# Editing a minibinder against a tetratricopeptide repeat protein

The starting design was a 64-residue minibinder that laid its third helix across a tetratricopeptide repeat protein from Rhodobacterales. All structures and binding changes here were computed predictions, not measurements.

Target sequence: MSRLALIVLALLLPLTARAETCPPPPDHTETFDGLFEEVQAAPDAGAAQQVVNRMWALWADAPDARAQEILDRGMRRRSAYDFLGAMQDFDRLIAYCPDYAEGYNQRGFVSFIRQDYPAALIDLDRVIALSPRHTGALTGRALTLMALGRTAEARADLLVALALNPWLPERRFLDQLTPGPEETDL

Starting design: MNTLPQLIALAAEFQRELAAGGISEASLDDPDDPDPPEERRIRKAAYYGAEQRFILLVALEEPE

Folding the sequences together gives this model.
């Protein structure tokens, strides 16, 4: 092969490879470290909510423009009550980006809406494995476990979430998840 | 348990979260929004996060 043919072939290979595979999810570890410090130091719930809004922007930061378009369309369909269309998009997103935590979070949420709590748990387990500080997934799993009557596990997830963000409104469920009267004296 | 007062309280909480973030459903994809793209993205992500919490809470409460 001529040197020109090798150069042209080499320039084409990286482009085609990137078009066929989802890149790794963005690494926001240091940014999240700062945001969790900010939320834990927040003077009130309003200030905490502003920090949480930035956390959601990071969780919804998809690995590439294709993944972002699928995620955003799926969330629009979910909000429009097109749960089957949303599920199709999140299935497509997960198939394209199997290491992107938000794909599983959104699919788990649609499963929760459809009252398929076992399917929701499978996806929320995956979110927390990929993104252990995803407080939206931790509270989502706690609420899913509550729906299944698995109160001790729900309380454990809620306590992890509250250690990360003490301002979570889901704190109000702690009394509901408190062990029975014999444990009240412990 | 979803009583009407509990549903109203949950809806009011959702609206307060949106207001605190400067978010409305009408502004999610407004082409005339003057804000920088990253601020628009932050508000859109925040809307969907707040909506997720609201829907999960409503689904757990039983209507009367």
């Amino acid at each position: 092969m001529s040197r020109l043919a090798l150069i042209v072939l080499a320039l084409l290979l990286p482009l085609t490879a990137r078009a066929e595979t989802c890149p790794p999810p963005p690494d926001h570890t240091e940014t999240f470290d700062g945001l969790f410090e900010e939320v834990q130091a927040a003077p009130d719930a309003g200030a905490a909510q502003q920090v949480v809004n930035r956390m959601w922007a990071l969780w919804a930061d998809a690995p590439d423009a294709r993944a972002q378009e699928i995620l955003d369309r799926g969330m629009r369909r979910r909000s429009a009550y097109d749960f089957l269309g949303a599920m199709q998009d999140f299935d497509r997103l997960i198939a394209y980006c199997p290491d992107y935590a938000e794909g599983y979070n959104q699919r788990g949420f649609v499963s929760f809406i459809r009252q398929d709590y076992p399917a929701a748990l499978i996806d929320l387990d995956r979110v927390i494995a990929l993104s252990p500080r995803h407080t939206g997934a931790l509270t989502g799993r706690a609420l899913t476990l509550m729906a299944l009557g698995r109160t001790a596990e729900a309380r454990a997830d809620l306590l992890v979430a509250l250690a990360l963000n003490p301002w979570l409104p889901e704190r109000r469920f702690l009394d509901q998840l408190t062990p029975g009267p014999e444990e009240t004296d412990l | 348990m979803n009583t009407l007062p509990q549903l109203i309280a949950l809806a009011a909480e959702f609206q307060r979260e949106l207001a605190a973030g400067g978010i409305s459903e009408a502004s999610l994809d407004d082409p005339d929004d003057p804000d920088p793209p990253e601020e628009r993205r932050i508000r859109k992500a925040a809307y969907y996060g707040a909506e997720q919490r609201f829907i999960l809470l409503v689904a757990l409460e039983e209507p009367e």

Along that helix, Lys44 and Glu51 formed salt bridges with the target's Asp72 and Arg78. Binder residues Ile55, Leu56 and Leu57 covered a hydrophobic patch that included the target's Phe109, Phe112 and Leu143. The binder's first helix touched the target more sparsely.

Each candidate was built on and compared with the parent sequence, meaning the best design so far.

## Glu13 to Tyr and Glu51 to Asn

Both glutamates formed salt bridges, Glu13 with target Arg172 and Glu51 with target Arg78. The candidate underperformed in silico and could not be placed reliably on the target. Losing the charge pairs may have hurt, but neither edit could be blamed alone.

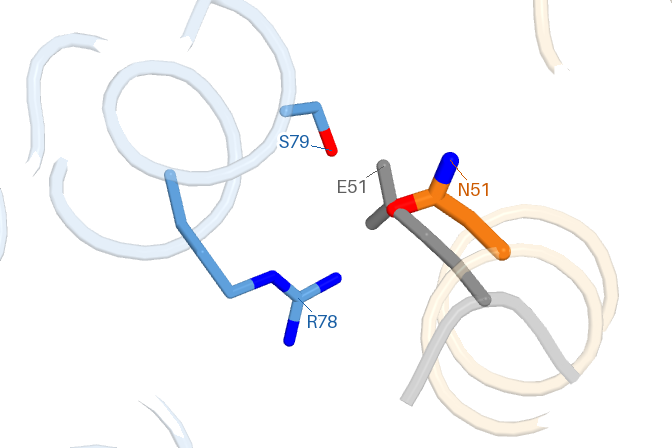
Glu51 to Asn beside target Arg78 and Ser79, with the old side chain gray, the new one orange and target residues blue. Dashes in these pictures mark polar contacts in a single prediction; the description keeps to bonds found in a majority of the models.

## Tyr48 to His

Tyr48 rested against target Met75. With histidine there, the design roughly matched the parent sequence and was not kept. His48 retained that contact and hydrogen-bonded to target Arg78 and Ser79, gains perhaps offset by the loss of binder Lys44's salt bridge.

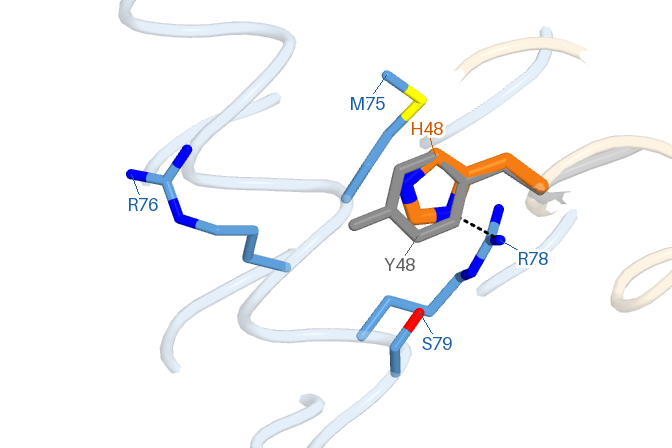
Tyr48 to His with target Met75, Arg76, Arg78 and Ser79.

## Ala45 to Val and Leu60 to Lys

Ala45 sat against target Trp56 and Ala57, and Leu60 against target Leu143 and Ala147. Together the edits underperformed in silico. No dependable binding pose emerged, so crowding by valine and a poorly placed lysine charge remained only guesses.

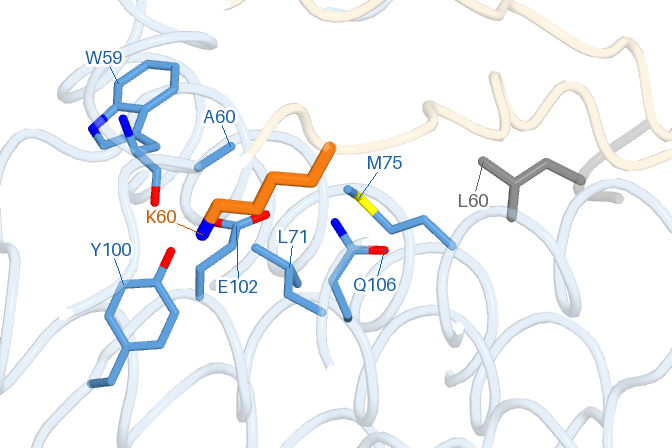
Leu60 to Lys, with the variant overlaid on the earlier pose and target residues including Trp59, Met75 and Tyr100.

## Leu60 to Asn

Leu60, beside target Leu143 and Ala147, was next changed alone. Predicted binding hardly moved, and the parent sequence stayed. Asn60 lay against target Leu143 and Phe173, suggesting that this loop position could accept a neutral polar residue.

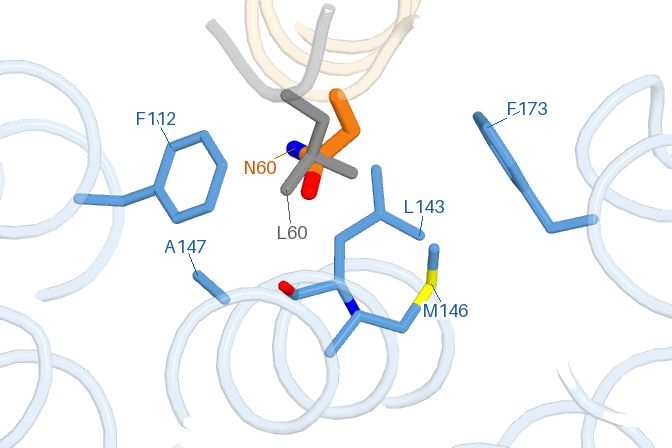
Leu60 to Asn near target Leu143, Ala147 and Phe173.

## Ala12 to Ser

Ala12, on the first helix, had no consistent contact with the target. Serine outperformed it in silico by a wide margin, and this candidate became the parent sequence.

Ser12 made hydrogen bonds with target Tyr81, including a backbone bond. The binder's Asn2, Leu4 and Ile8 also engaged target Gln115, Ile113 and Phe83, respectively, although binder Gln52 lost its bond to target Asn105. The gain probably reflected this broader involvement of the first helix.

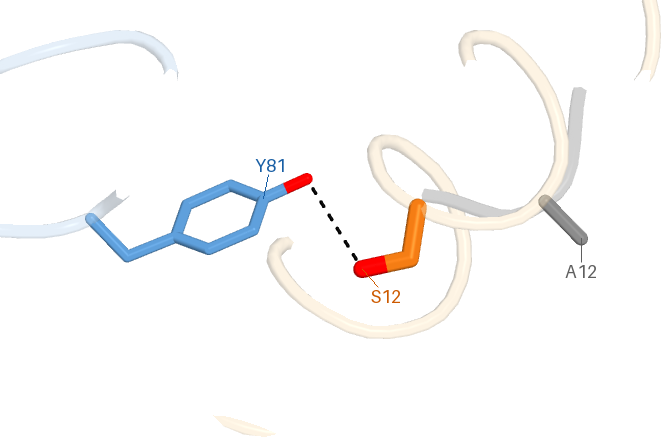
Ala12 to Ser beside target Tyr81, with the old binder overlaid on the new pose.

## Asn2 to Tyr

Asn2 made a backbone hydrogen bond with target Gln115. The tyrosine candidate outperformed the parent sequence in silico and was carried forward. That bond persisted, while binder Gln15 and Tyr48 gained contacts with target Ser79. Tyr2 itself added no contact, so its benefit may have been indirect.

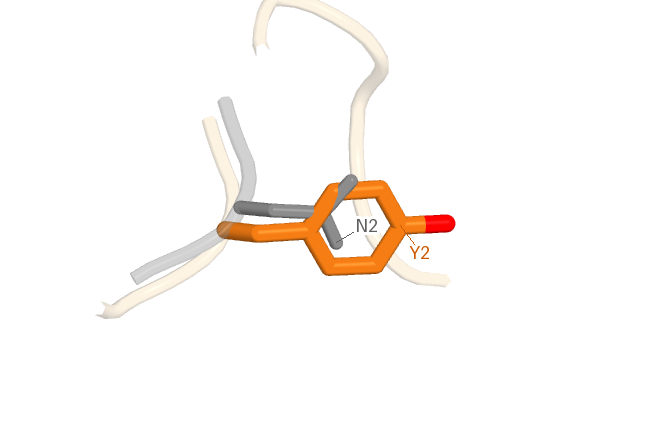
Asn2 to Tyr, with no target residue near enough to be drawn.

## Ile8 to Lys and Tyr48 to Met

Ile8 nestled against target Tyr81 and Phe83, and Tyr48 against target Met75, Arg76 and Ser79. In silico, the pair underperformed badly. Of those partners, Lys8 kept only Tyr81 and Met48 only Met75, and binder Tyr2, Leu4 and Ser12 also lost contacts. Either charging a hydrophobic site or removing an aromatic ring could have been responsible.

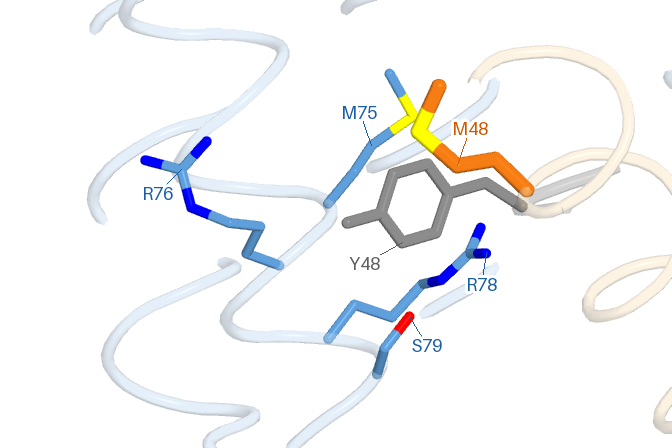
Tyr48 to Met with target Met75, Arg76, Arg78 and Ser79.

## Leu7 to Phe

Leu7 only grazed target Ile113. Phenylalanine underperformed it heavily in silico. The ring reached target Phe83 and Ile113, but binder Ile8 and Leu4 lost their hold on those same residues, and Gln15 lost a bond to target Ser79. The added bulk apparently displaced useful neighbors.

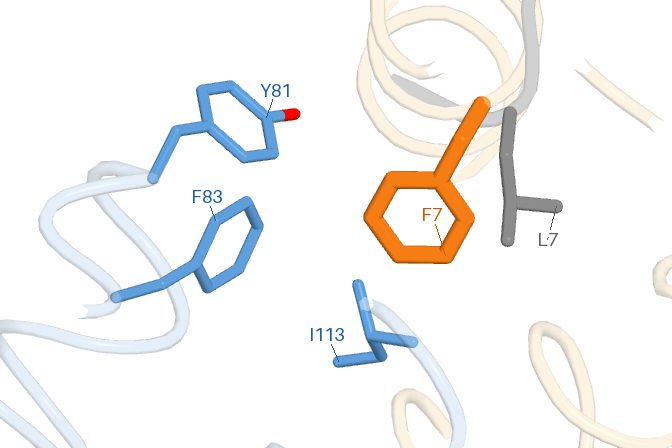
Leu7 to Phe among target Tyr81, Phe83 and Ile113.

## Leu57 to Phe

Leu57 lay against target Pro169, Glu170, Arg172 and Phe173. This candidate underperformed in silico. Phe57 kept all those partners, so local contacts did not explain the result. Farther away, binder Tyr48 lost contacts, possibly because the larger ring shifted the helix.

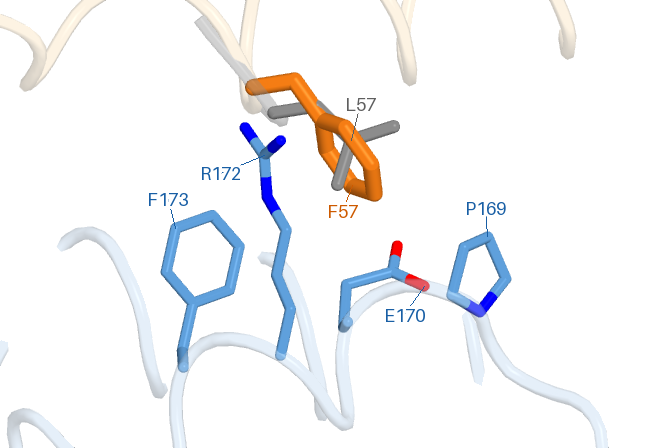
Leu57 to Phe with target Pro169, Glu170, Arg172 and Phe173.

## Gln15 to Asn

Gln15 hydrogen-bonded to target Tyr81 and to both the backbone and side chain of target Ser79. The edit left the design underperforming severely in silico. Asn15 retained only the Tyr81 bond; one carbon shorter, it probably could not reach Ser79.

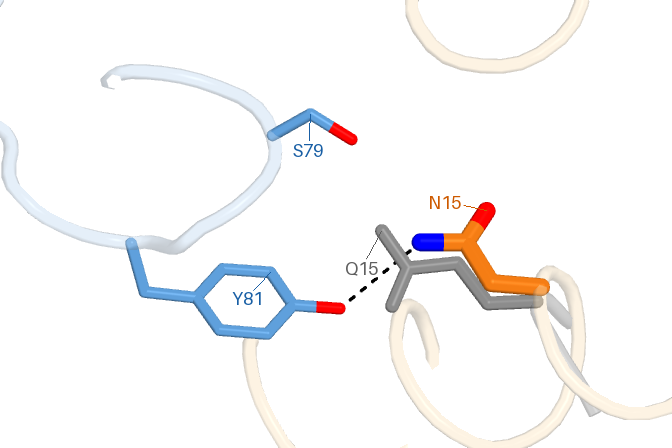
Gln15 to Asn beside target Ser79 and Tyr81.

## Ser12 to Ile and Glu25 to Leu

Ser12 hydrogen-bonded to target Tyr81, while Glu25 touched target Arg76. The candidate came out about level in silico, and neither edit was kept. Ile12 preserved the backbone bond and leaned on Tyr81, while Leu25 merely brushed target Ser79. Serine's hydroxyl therefore seemed replaceable, at least in this pairing.

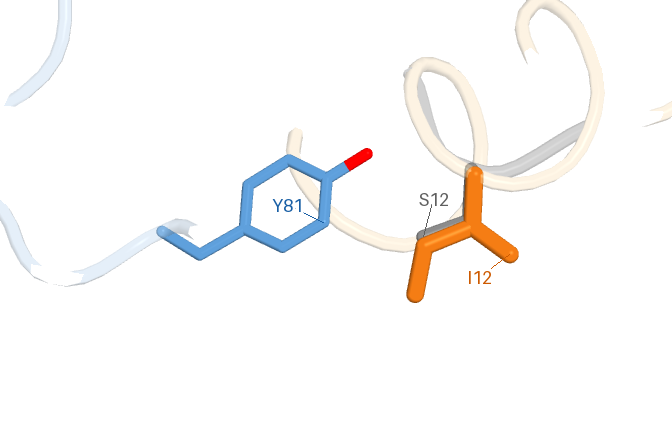
Ser12 to Ile beside target Tyr81.

## Gln15 to Leu and Ala46 to Gln

Gln15 linked target Ser79 and Tyr81, and Ala46 touched target Asn53. This combination greatly underperformed the parent sequence in silico. Gln46 still met Asn53, but Leu15 scarcely reached either partner. Leucine's inability to form side-chain hydrogen bonds was the likelier cause, though it was not tested alone.

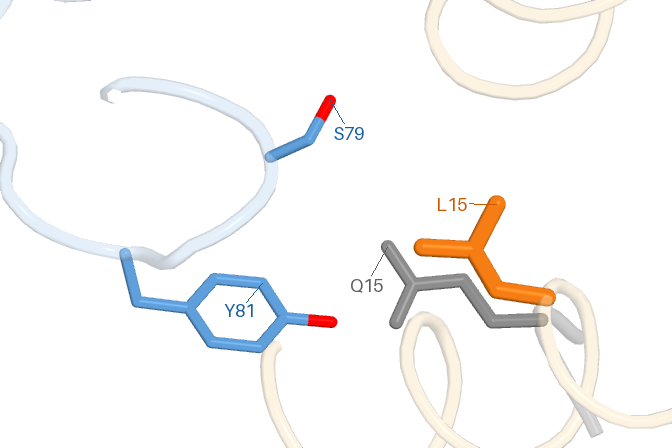
Gln15 to Leu beside target Ser79 and Tyr81.

## Gln52 to Arg and Arg53 to Glu

Gln52 contacted target Trp56 and Phe109, and Arg53 met target Gln49, Pro169 and Glu170. The computed outcome was essentially unchanged, so the parent sequence remained. Arg52 added a hydrogen bond to the backbone of target Gly136, while Glu53 lost the bond to Gln49 and sat near the like-charged Glu170. These effects may have canceled.

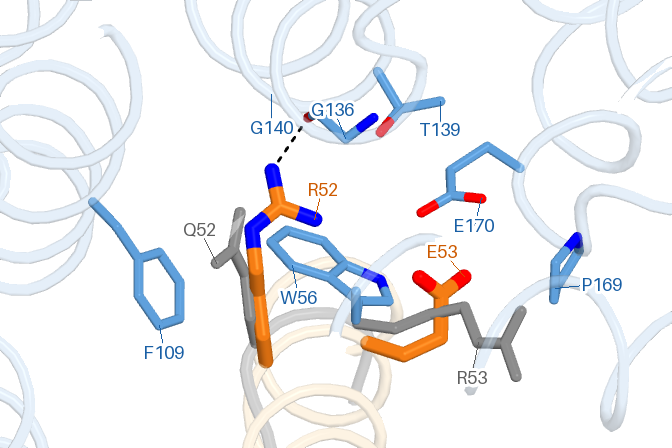
Gln52 to Arg and Arg53 to Glu near target Trp56, Phe109, Gly136, Pro169 and Glu170.

## Gln15 to Lys and Gly49 to Ala

Gln15 bonded to target Ser79 and Tyr81, whereas Gly49 hardly met target Trp56. The candidate outperformed the parent sequence in silico and replaced it. Lys15 preserved the hydrogen bonds, Ala49 settled against Trp56, and binder Gln52 gained bonds to target Arg78 and Gln106. Lysine's reach and alanine's helix-favoring methyl group could each have helped.

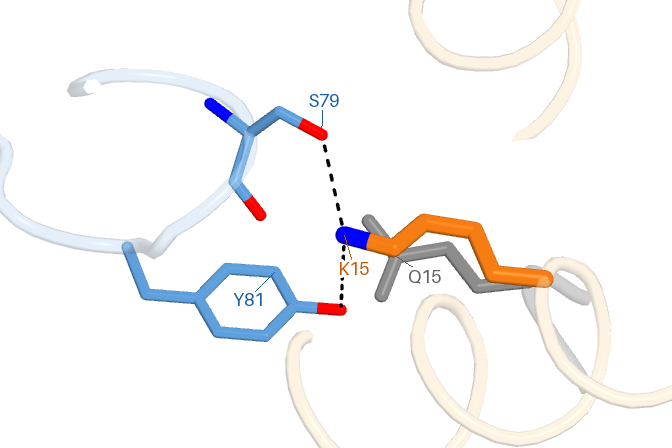
Gln15 to Lys beside target Ser79 and Tyr81.

## Leu4 to Tyr and Ile55 to Met

Leu4 now touched target Phe83, and Ile55 covered target Phe109 and Ile113. Changing both gave a candidate that underperformed in silico. Met55 kept its partners, but Tyr4 moved to Ile113, and binder Tyr2 and Lys15 lost bonds to target Gln115 and Tyr81. This suggested a disturbed first helix without clearing either edit.

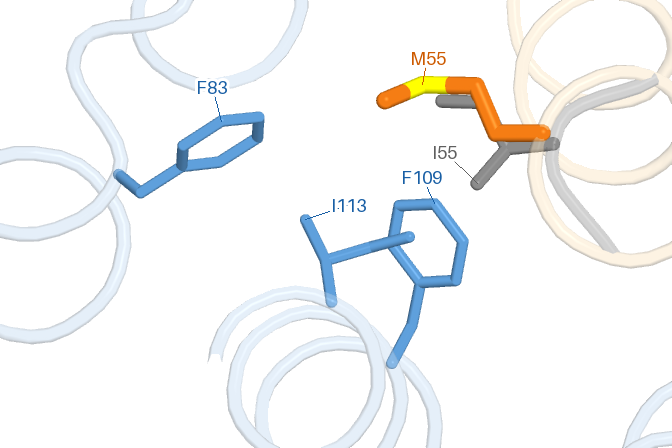
Ile55 to Met with target Phe83, Phe109 and Ile113.

## Leu57 to Ile

Leu57 still contacted target Pro169, Glu170, Arg172 and Phe173. Its isomer performed about equally in silico and was not adopted. Ile57 touched only Arg172 and Phe173, which implied that the other contacts were dispensable.

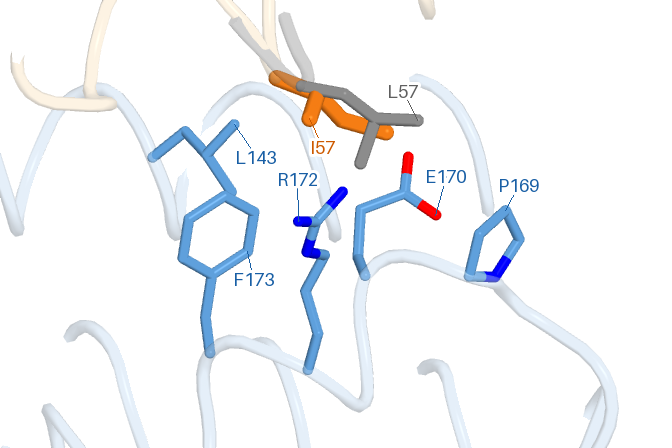
Leu57 to Ile near target Pro169, Glu170, Arg172 and Phe173.

## Glu51 to Gln

Glu51 formed a salt bridge with target Arg78 and a hydrogen bond with target Ser79. Removing its charge made little difference in silico, and the parent sequence stood. Gln51 kept only the Ser79 bond, suggesting that the salt bridge was not essential.

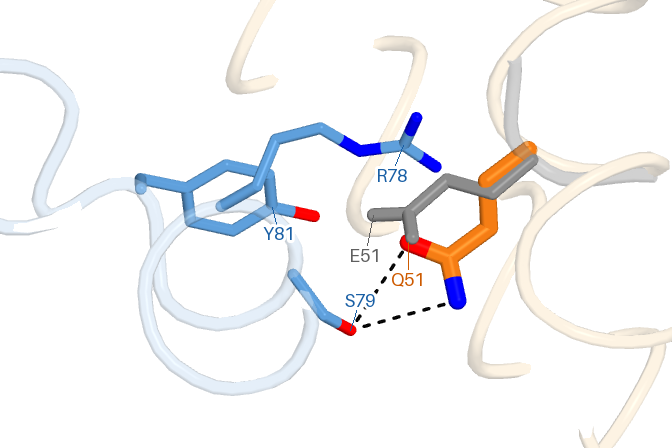
Glu51 to Gln with target Arg78, Ser79 and Tyr81.

## The final design and what the target favored

The best design carried Asn2 to Tyr, Ala12 to Ser, Gln15 to Lys and Gly49 to Ala. It far outperformed the start in silico, with a confidently predicted interface.

Final design: MYTLPQLIALASEFKRELAAGGISEASLDDPDDPDPPEERRIRKAAYYAAEQRFILLVALEEPE

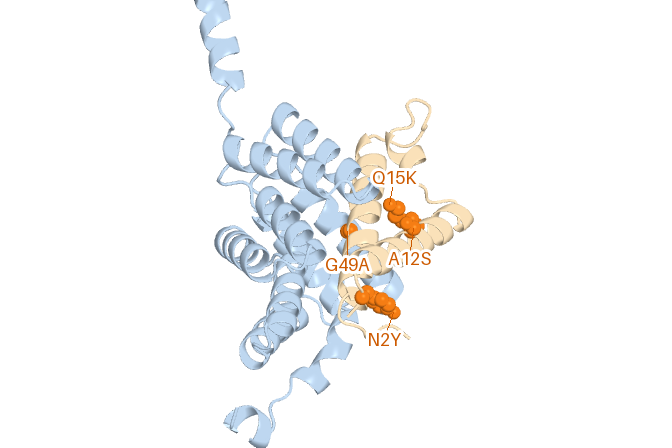
The final complex, with the target pale blue, the binder pale orange and side chains that differ from the start as orange spheres.

The predictions favored a binder that engaged through both its first and third helices. On the third, hydrophobic residues at 55 to 57 covered the target surface around Phe109, Leu143 and Phe173. Alanines at 45 and 49 fitted against target Trp56, a tyrosine or histidine at 48 met target Met75, and glutamate or glutamine at 51 reached target Ser79.

On the first helix, the predictions favored aliphatic residues at 4 and 8 against target Phe83, a residue at 12 that engaged target Tyr81, and a long hydrogen-bond donor at 15 spanning target Ser79 and Tyr81. Just before that helix, tyrosine was preferred to asparagine at 2.

The clearest things to avoid were a shortened side chain at 15 and phenylalanine at 7 or 57. Leucine at 15, lysine at 8 and methionine at 48 also looked unfavorable, though each was tried only alongside another edit.